The target was a BACON domain-containing protein from Weeksellaceae. The binding site lay mainly across its β-strands, with a short adjoining loop, and mixed hydrophobic side chains with polar and charged ones. The binder was an 83-residue minibinder. Every structure and outcome described here was predicted by computation, and none was measured.

Target sequence: MNFTLPLIASIAILSVFSSCKEREEDPNESLSVAFTVQATPGVKIKSVVTQVGTVQSTKFNVPGTTWSSEPQIVNTSQGAVHLASTAEGTGADSRLIVRIFVNGEQKAVDTANGINLMAKTVVDFNK

Starting binder sequence: NSNVPFSALSREEKVVYLISLFVDGYSKDPEDQRVYLRYAREAVREGAKKGLSDDELAAEANRVMMERFLKYRREKRKREQGQ

Backbone model:
């Protein structure tokens, strides 16, 4: 590294770069996000967890073998949306399927099989 | 991937487990993950004293944990950048 005055200017440039990051903020895009959970007959859905950015919503002991959220508007600046579910299956062929839809299109899915079921998936807007 | 049945967990263990499911989305650093989990346990223990429903406990504990975790991340970033 040069020993000269550029080091001091580098510190100031770093401060300016910190300010300039405001000009490079991620594009602000509003998307419609929906979450679904589906299970095979006899499965008990024990929890459904969604996280939008840093805000988590949890429902315990969901009745039936299907659950869906209302569509919600999510801004890409929130970084990601996550979905997980836990369930109890009846045997090795029991399945639990979690899906995330963005603007009506499936963008993420995970499937679990068996008796002790956990499935989770994510749509990361920064990828 | 846990082989422990979810139904076998206590109320507080269930909430900690659910809060912790998404930690990889915030950091893959093992130190960060240990801090995240510690804050999740602390927040759940504190929230459990408040007479909340299970759904409310999960939401409240996540809010408290996340606030503390983000503060930790900011302070860690400052130390690593020499600020």
């Amino acid at each position: 590294m040069n020993f000269t005055l550029p080091l001091i200017a580098s510190i100031a440039i770093l401060s300016v770069f910190s300010s300039c990051k405001e000009r490079e903020e991620d594009p602000n895009e509003s998307l419609s996000v929906a979450f679904t959970v589906q299970a095979t007959p006899g499965v008990k859905i024990k929890s459904v967890v969604t996280q939008v950015g840093t805000v988590q919503s949890t429902k315990f002991n969901v009745p039936g073998t299907t659950w869906s959220s209302e569509p919600q508007i999510v801004n890409t600046s929130q970084g990601a949306v996550h979905l997980a579910s836990t369930a109890e299956g009846t045997g090795a062929d029991s399945r639990l399927i979690v899906r995330i839809f963005v603007n009506g299109e499936q963008k993420a899915v995970d499937t679990a099989n068996g008796i002790n079921l956990m499935a989770k998936t994510v749509v990361d807007f920064n990828k | 991937n846990s082989n422990v049945p979810f139904s076998a967990l206590s109320r507080e263990e269930k909430v900690v487990y659910l809060i912790s499911l998404f930690v990889d989305g915030y950091s893959k650093d093992p130190e960060d993950q240990r801090v995240y989990l510690r804050y999740a346990r602390e927040a759940v223990r504190e929230g459990a004293k408040k007479g909340l429903s299970d759904d409310e406990l999960a939401a409240e504990a996540n809010r408290v944990m996340m606030e503390r975790f983000l503060k930790y991340r900011r302070e860690k970033r400052k130390r690593e950048q020499g600020q």

In the starting model, binder F6 and S7 reached from a loop toward the target's K46, S47, T86 and E88. Helix 1 presented L18, L21, F22 and Y26 to a surface that included target V49, Q51, H82, A84 and M118, while helix 3 ran alongside the target segment from T54 to F60. Each mutant was compared with its parent, the best design up to that point.

## D55E in helix 3

The D55E mutant outperformed the starting design in silico. Binder D55 had formed a hydrogen bond to the backbone of target F60. Glutamate kept that bond and also lay against target K59 and F60. Its extra methylene probably let it cover more surface while holding a negative charge near the lysine. This mutant became the parent.

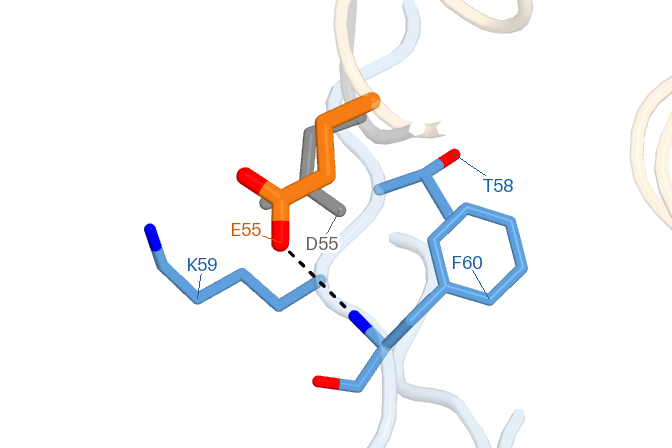
The D55E substitution beside target T58, K59 and F60, with the old side chain in gray, the new one in orange and target residues in blue. In every panel, a dashed line is a polar contact in that particular model; the text goes by what most predictions agree on, which may be fewer bonds.

## E55K in helix 3

Predicted affinity fell sharply with E55K. The glutamate's contacts with target K59 and F60 disappeared, including the backbone hydrogen bond, and the new lysine placed its positive charge close to K59. Repulsion probably compounded the loss of those contacts, and E55 was retained.

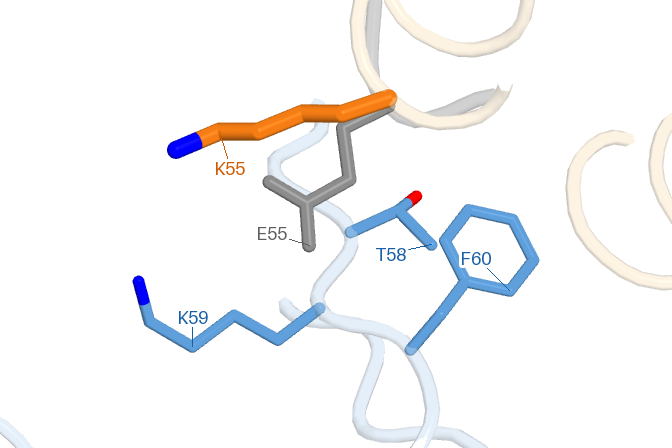
Binder substitution E55K with target T58, K59 and F60.

## S7L in the N-terminal loop

S7L underperformed the parent in silico. Serine had been hydrogen-bonded to target E88, whereas leucine rested against both K46 and E88. Binder F6 also lost touch with target S47, and binder A58 with target T58. A bulky hydrophobic group beside these charged residues may have disturbed the seating of the loop.

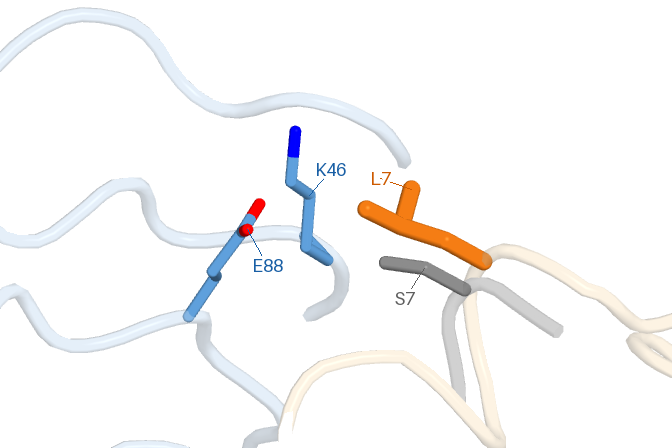
The S7L substitution near target K46 and E88.

## L18N in helix 1

With L18N, predicted affinity was essentially unchanged. Leucine had touched target S47, V49 and F60, of which asparagine kept only V49, and binder A58 drew away from target T58. However, binder F6, Y17 and L21 gained contacts with target F60, T86 and A84, respectively, which may have compensated. The parent kept its leucine.

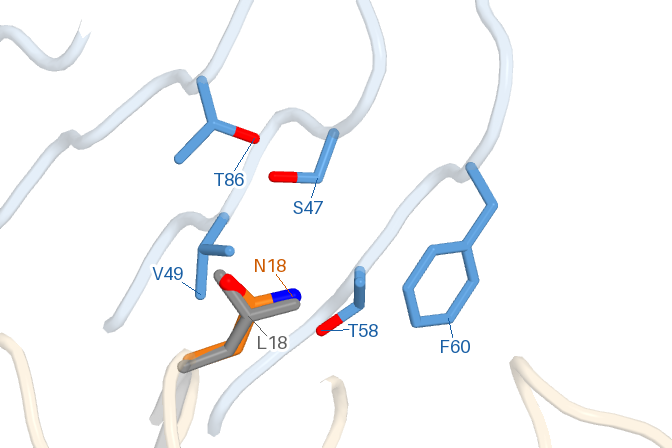
L18N among target residues S47, V49, T58, F60 and T86.

## F6Q in the N-terminal loop

Predicted affinity fell in the F6Q mutant. The phenylalanine ring had spanned target K46, S47 and T86, but glutamine reached only T86, and the hydrogen bond from binder S7 to target E88 was lost. A flexible polar side chain seemed a poor replacement for a broad ring that could lie along the hydrocarbon part of a lysine.

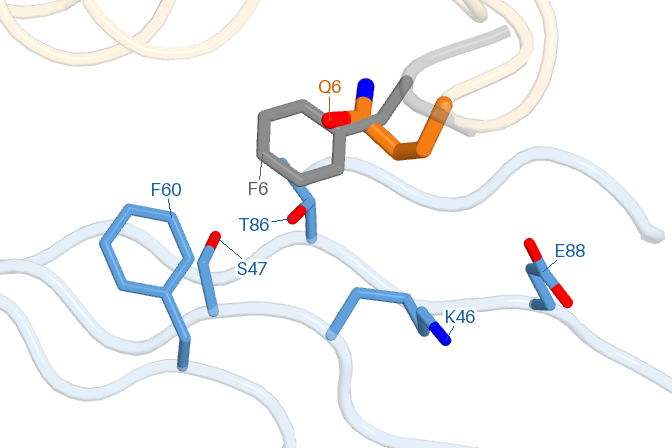
The F6Q substitution with target K46, S47, F60, T86 and E88.

## F22V in helix 1

The F22V mutant underperformed in silico. Binder F22 had sat centrally among target V49, Q51, H82, L83 and A84, and valine retained only H82. Although binder L21 gained a contact with target A84, the shorter side chain probably left this patch underfilled.

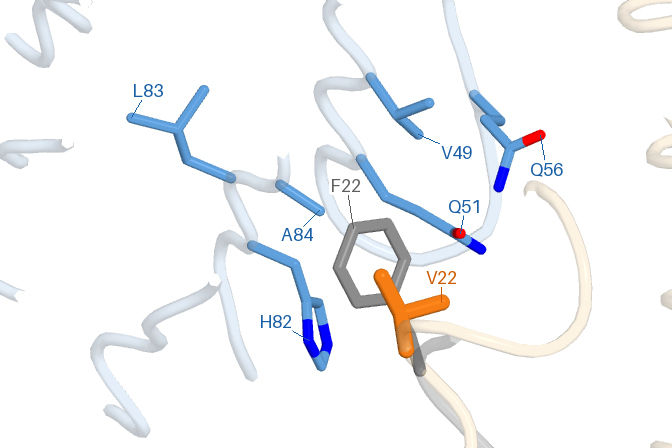
F22V facing target V49, Q51, Q56, H82, L83 and A84.

## L21E in helix 1

L21E caused a large fall in predicted affinity. The backbone hydrogen bond to target K120 survived, but the side chain exchanged leucine's contact with target M118 for one with A84. The likely cost was the loss of a hydrophobic partner for the methionine, perhaps worsened by bringing a carboxylate against a nonpolar surface.

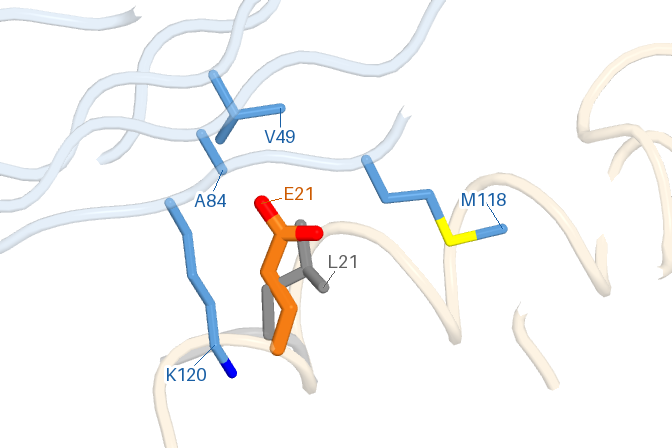
Binder substitution L21E near target V49, A84, M118 and K120.

## F22H in helix 1

The F22H mutant underperformed the parent by a wide margin in silico. Histidine preserved most of phenylalanine's contacts and added a hydrogen bond to target H82, but it no longer reached target V49. Since it fared worse than the smaller valine, size alone was an unlikely explanation. Burying a polar ring probably cost more than the new bond returned.

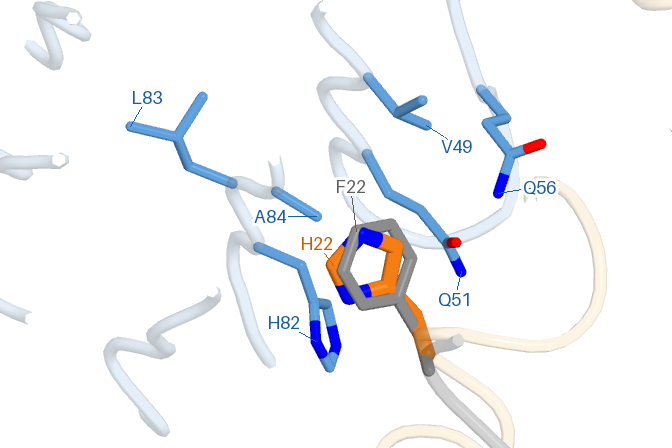
The F22H substitution amid target V49, Q51, Q56, H82, L83 and A84.

## F22Y in helix 1

Predicted affinity fell steeply with F22Y. Tyrosine formed hydrogen bonds to the backbone of target V49 and A84 and gained contact with Q56, while losing phenylalanine's contact with L83. The hydroxyl may have displaced the ring or been costly to strip of water. As with histidine, added hydrogen bonding did not make up for replacing the nonpolar ring.

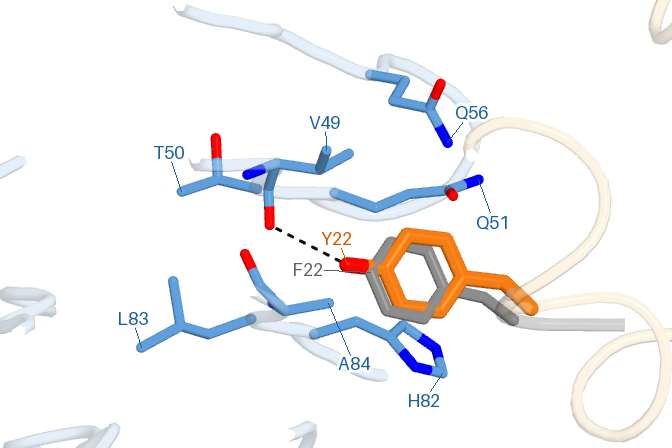
F22Y with the surrounding target residues, including V49, Q51, H82 and A84.

## L21N in helix 1

In silico, L21N underperformed the parent severely. Asparagine kept the backbone hydrogen bond to target K120 but lost the contact with M118, and a new backbone bond from binder I19 to target Q56 did not offset this. Because a neutral amide and a charged glutamate both fared badly, the shared loss of leucine's hydrophobic contact was the simplest explanation.

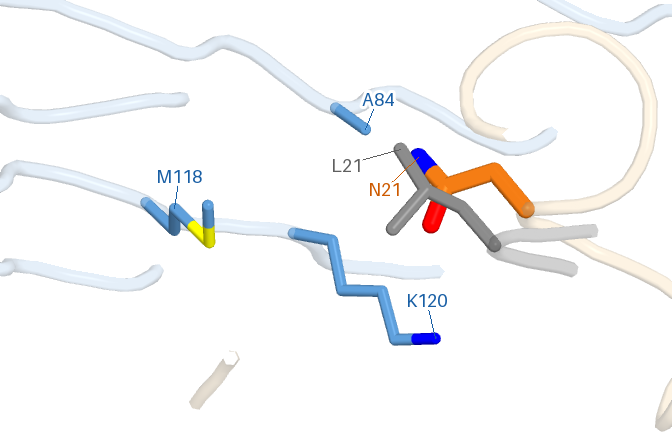
The L21N substitution beside target A84, M118 and K120.

## E55L in helix 3

Substituting leucine at binder position 55 (E55L) lowered predicted affinity greatly. Leucine touched target T58 in place of K59 and F60, and its side chain could not form the hydrogen bond to the F60 backbone. Binder A58 also parted from target T58. Together with E55K, this suggested that the position needed an acidic, hydrogen-bonding group, and that avoiding a positive charge was not enough.

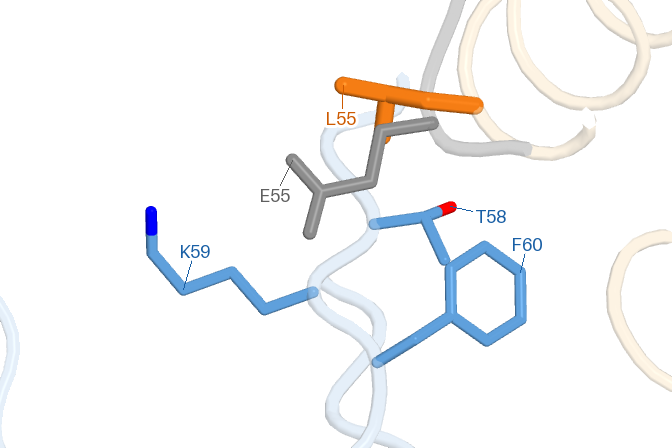
Binder substitution E55L next to target T58, K59 and F60.

## F6L in the N-terminal loop

F6L underperformed in silico. Leucine held on to target K46 but lacked the ring's contacts with S47 and T86. Elsewhere, binder K14 met target F60 and binder A58 left target T58. Hydrophobicity alone appeared insufficient here, presumably because leucine was too small to bridge the neighbouring strands.

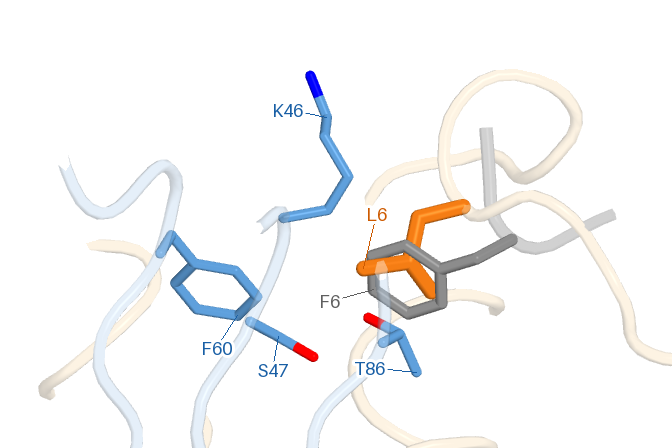
F6L alongside target K46, S47, F60 and T86.

## F6S in the N-terminal loop

A large fall in predicted affinity accompanied F6S. Unlike phenylalanine, serine made no lasting contact with the target. Binder L21 gained target A84, but binder S7, E55 and A58 lost their contacts with target E88, K59 and T58, respectively. The smallest residue tried here fared worst, which suggested that the ring helped to position the binder as a whole.

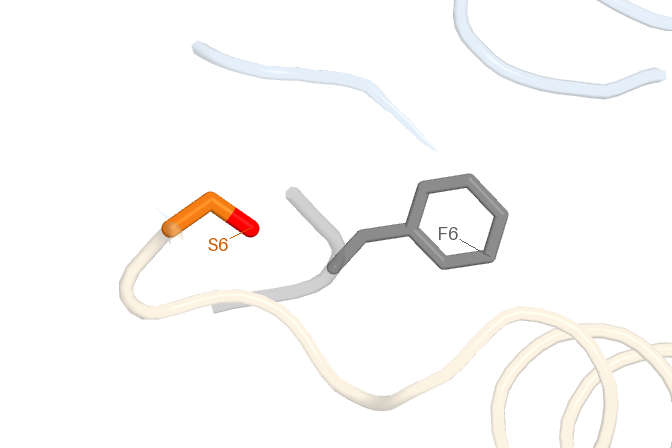
The F6S substitution, with the old binder laid onto the new pose and no target residue near enough to be drawn.

## D54T in helix 3

The D54T mutant underperformed heavily in silico. Threonine touched target F60 just as aspartate had, and the only contact lost was between binder E55 and target K59. The contacts did not fully explain so large an effect. Removing a negative charge near that lysine, or adding a β-branched residue to the helix, may have contributed.

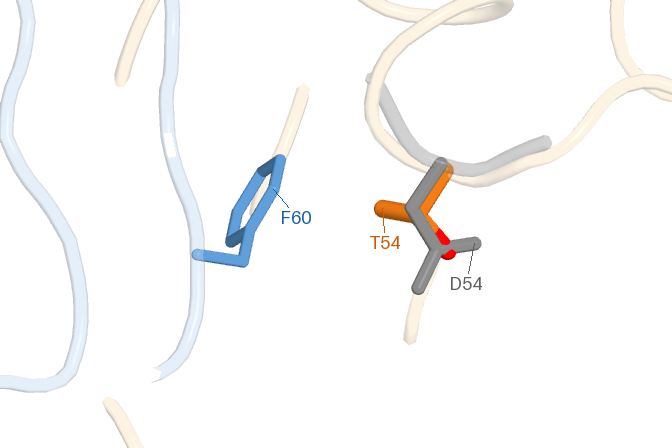
Binder substitution D54T against target F60.

## L70F in helix 3

L70F left predicted affinity about where it had been. Leucine had only grazed target T54, and phenylalanine made firmer contact with it. Extra coverage of this small polar residue at the edge of the site apparently offered little, and the substitution was not carried forward.

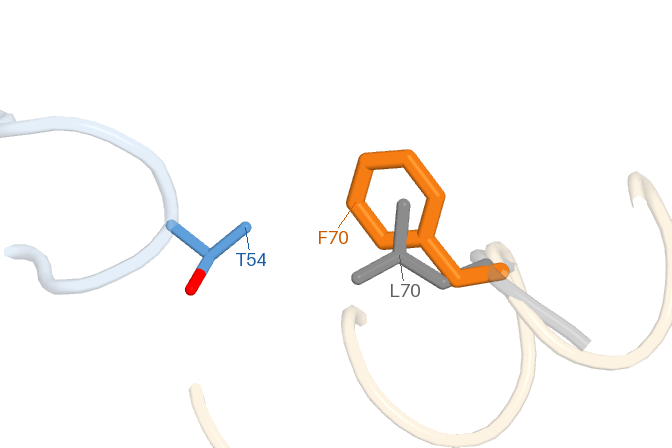
The L70F substitution beside target T54.

## Y17R in helix 1

Predicted affinity dropped far below that of the parent with Y17R. Tyrosine had only brushed target T86 and M118, and arginine made no persistent target contact, although binder I19 came to touch target Q56. These modest changes did not account for the result. The ring may have supported the binder's own structure, or a positive charge may have been unfavorable near the target's lysines.

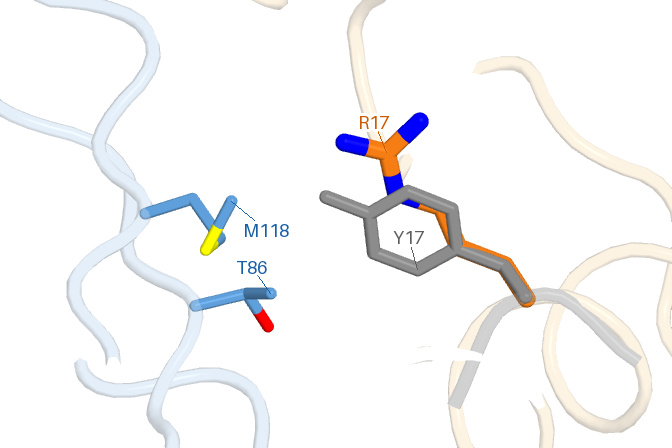
Y17R in the vicinity of target T86 and M118.

## A58L in helix 3

A58L underperformed in silico, and by a large margin. Alanine had sat against target T58, while leucine touched both T58 and Q56. At the same time, binder E55 lost its contact with target K59. The larger side chain probably acted as a wedge where helix 3 approached the strand closely.

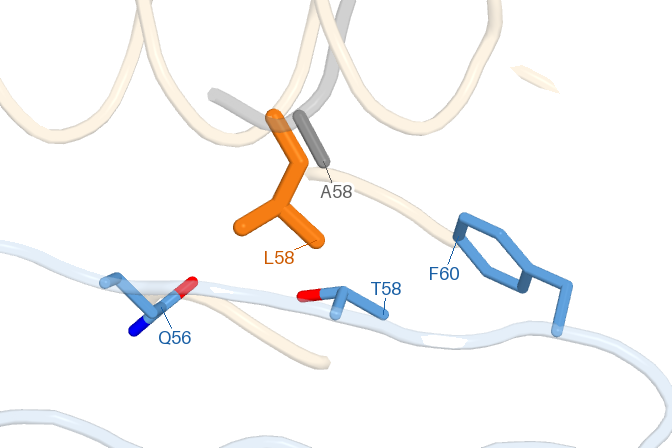
Binder substitution A58L facing target Q56, T58 and F60.

## Y26F in helix 1

Predicted affinity rose with Y26F. Tyrosine had lain against target Q51 and formed hydrogen bonds to it and to the backbone of G53. Phenylalanine gave up those bonds, stayed against Q51 and gained contact with target T54. Removing the hydroxyl may have let the ring settle closer to the loop, and the lost bonds may have been worth little more than bonds to water. This mutant, which also carried D55E, became the parent.

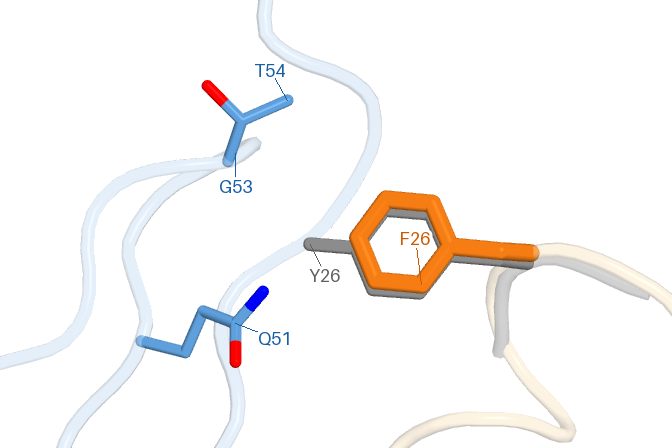
The Y26F substitution with target Q51, G53 and T54.

## S7A in the N-terminal loop

The S7A mutant performed on a par with the new parent in silico. Alanine lost serine's hydrogen bond to target E88 and made no stable contact of its own. That bond therefore seemed dispensable, and the earlier cost of S7L more likely arose from leucine's bulk. Serine was retained.

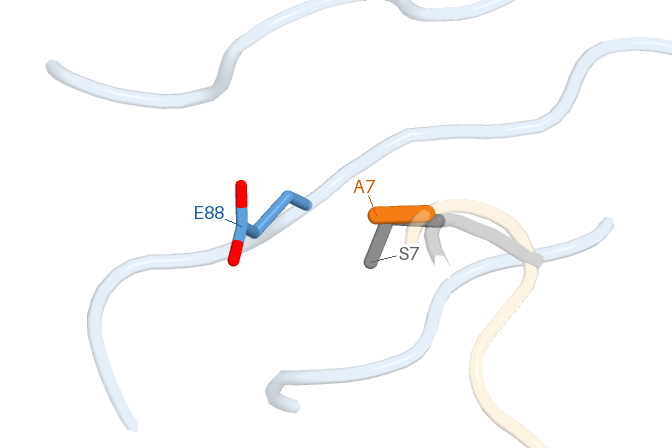
Binder substitution S7A near target E88.

## The final design and the preferences of the site

The best design carried D55E and Y26F. It outperformed the starting design by a wide margin in silico, and its interface was predicted with confidence.

Final binder sequence: NSNVPFSALSREEKVVYLISLFVDGFSKDPEDQRVYLRYAREAVREGAKKGLSDEELAAEANRVMMERFLKYRREKRKREQGQ

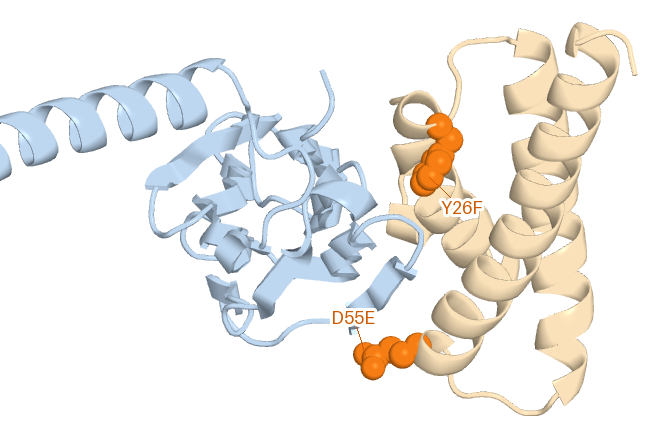
The final complex, with the target in pale blue, the binder in pale orange and the side chains that differ from the start as orange spheres.

The predictions favored an interface carried by nonpolar side chains from helix 1 and the preceding loop. Phenylalanine was preferred at binder position 22, over the target patch around V49, H82 and A84, and at position 6, across target K46, S47 and T86. Position 21 favored leucine against target M118, and position 26 favored phenylalanine over tyrosine beside target Q51 and T54. Tyrosine was worth keeping at position 17 despite its slight contact.

On helix 3, the predictions favored acidic residues near target K59 and F60, with aspartate at binder position 54 and glutamate at 55, and a small alanine at 58 opposite target T58. Binder P5, N62 and M66 also touched the target in the final model but were never varied. Position 7 accepted either serine or alanine, and positions 18 and 70 each tolerated the one substitution tried.

The changes to avoid, on these predictions, were smaller or more polar residues at binder positions 6, 21 and 22, added bulk at 7 and 58, loss of the acid at 54 or 55, and positive charge at 17 or 55. Extra hydrogen bonds were no guarantee of higher predicted affinity, and at positions 22 and 26 the models favored a plain phenyl ring over the polar rings that formed them.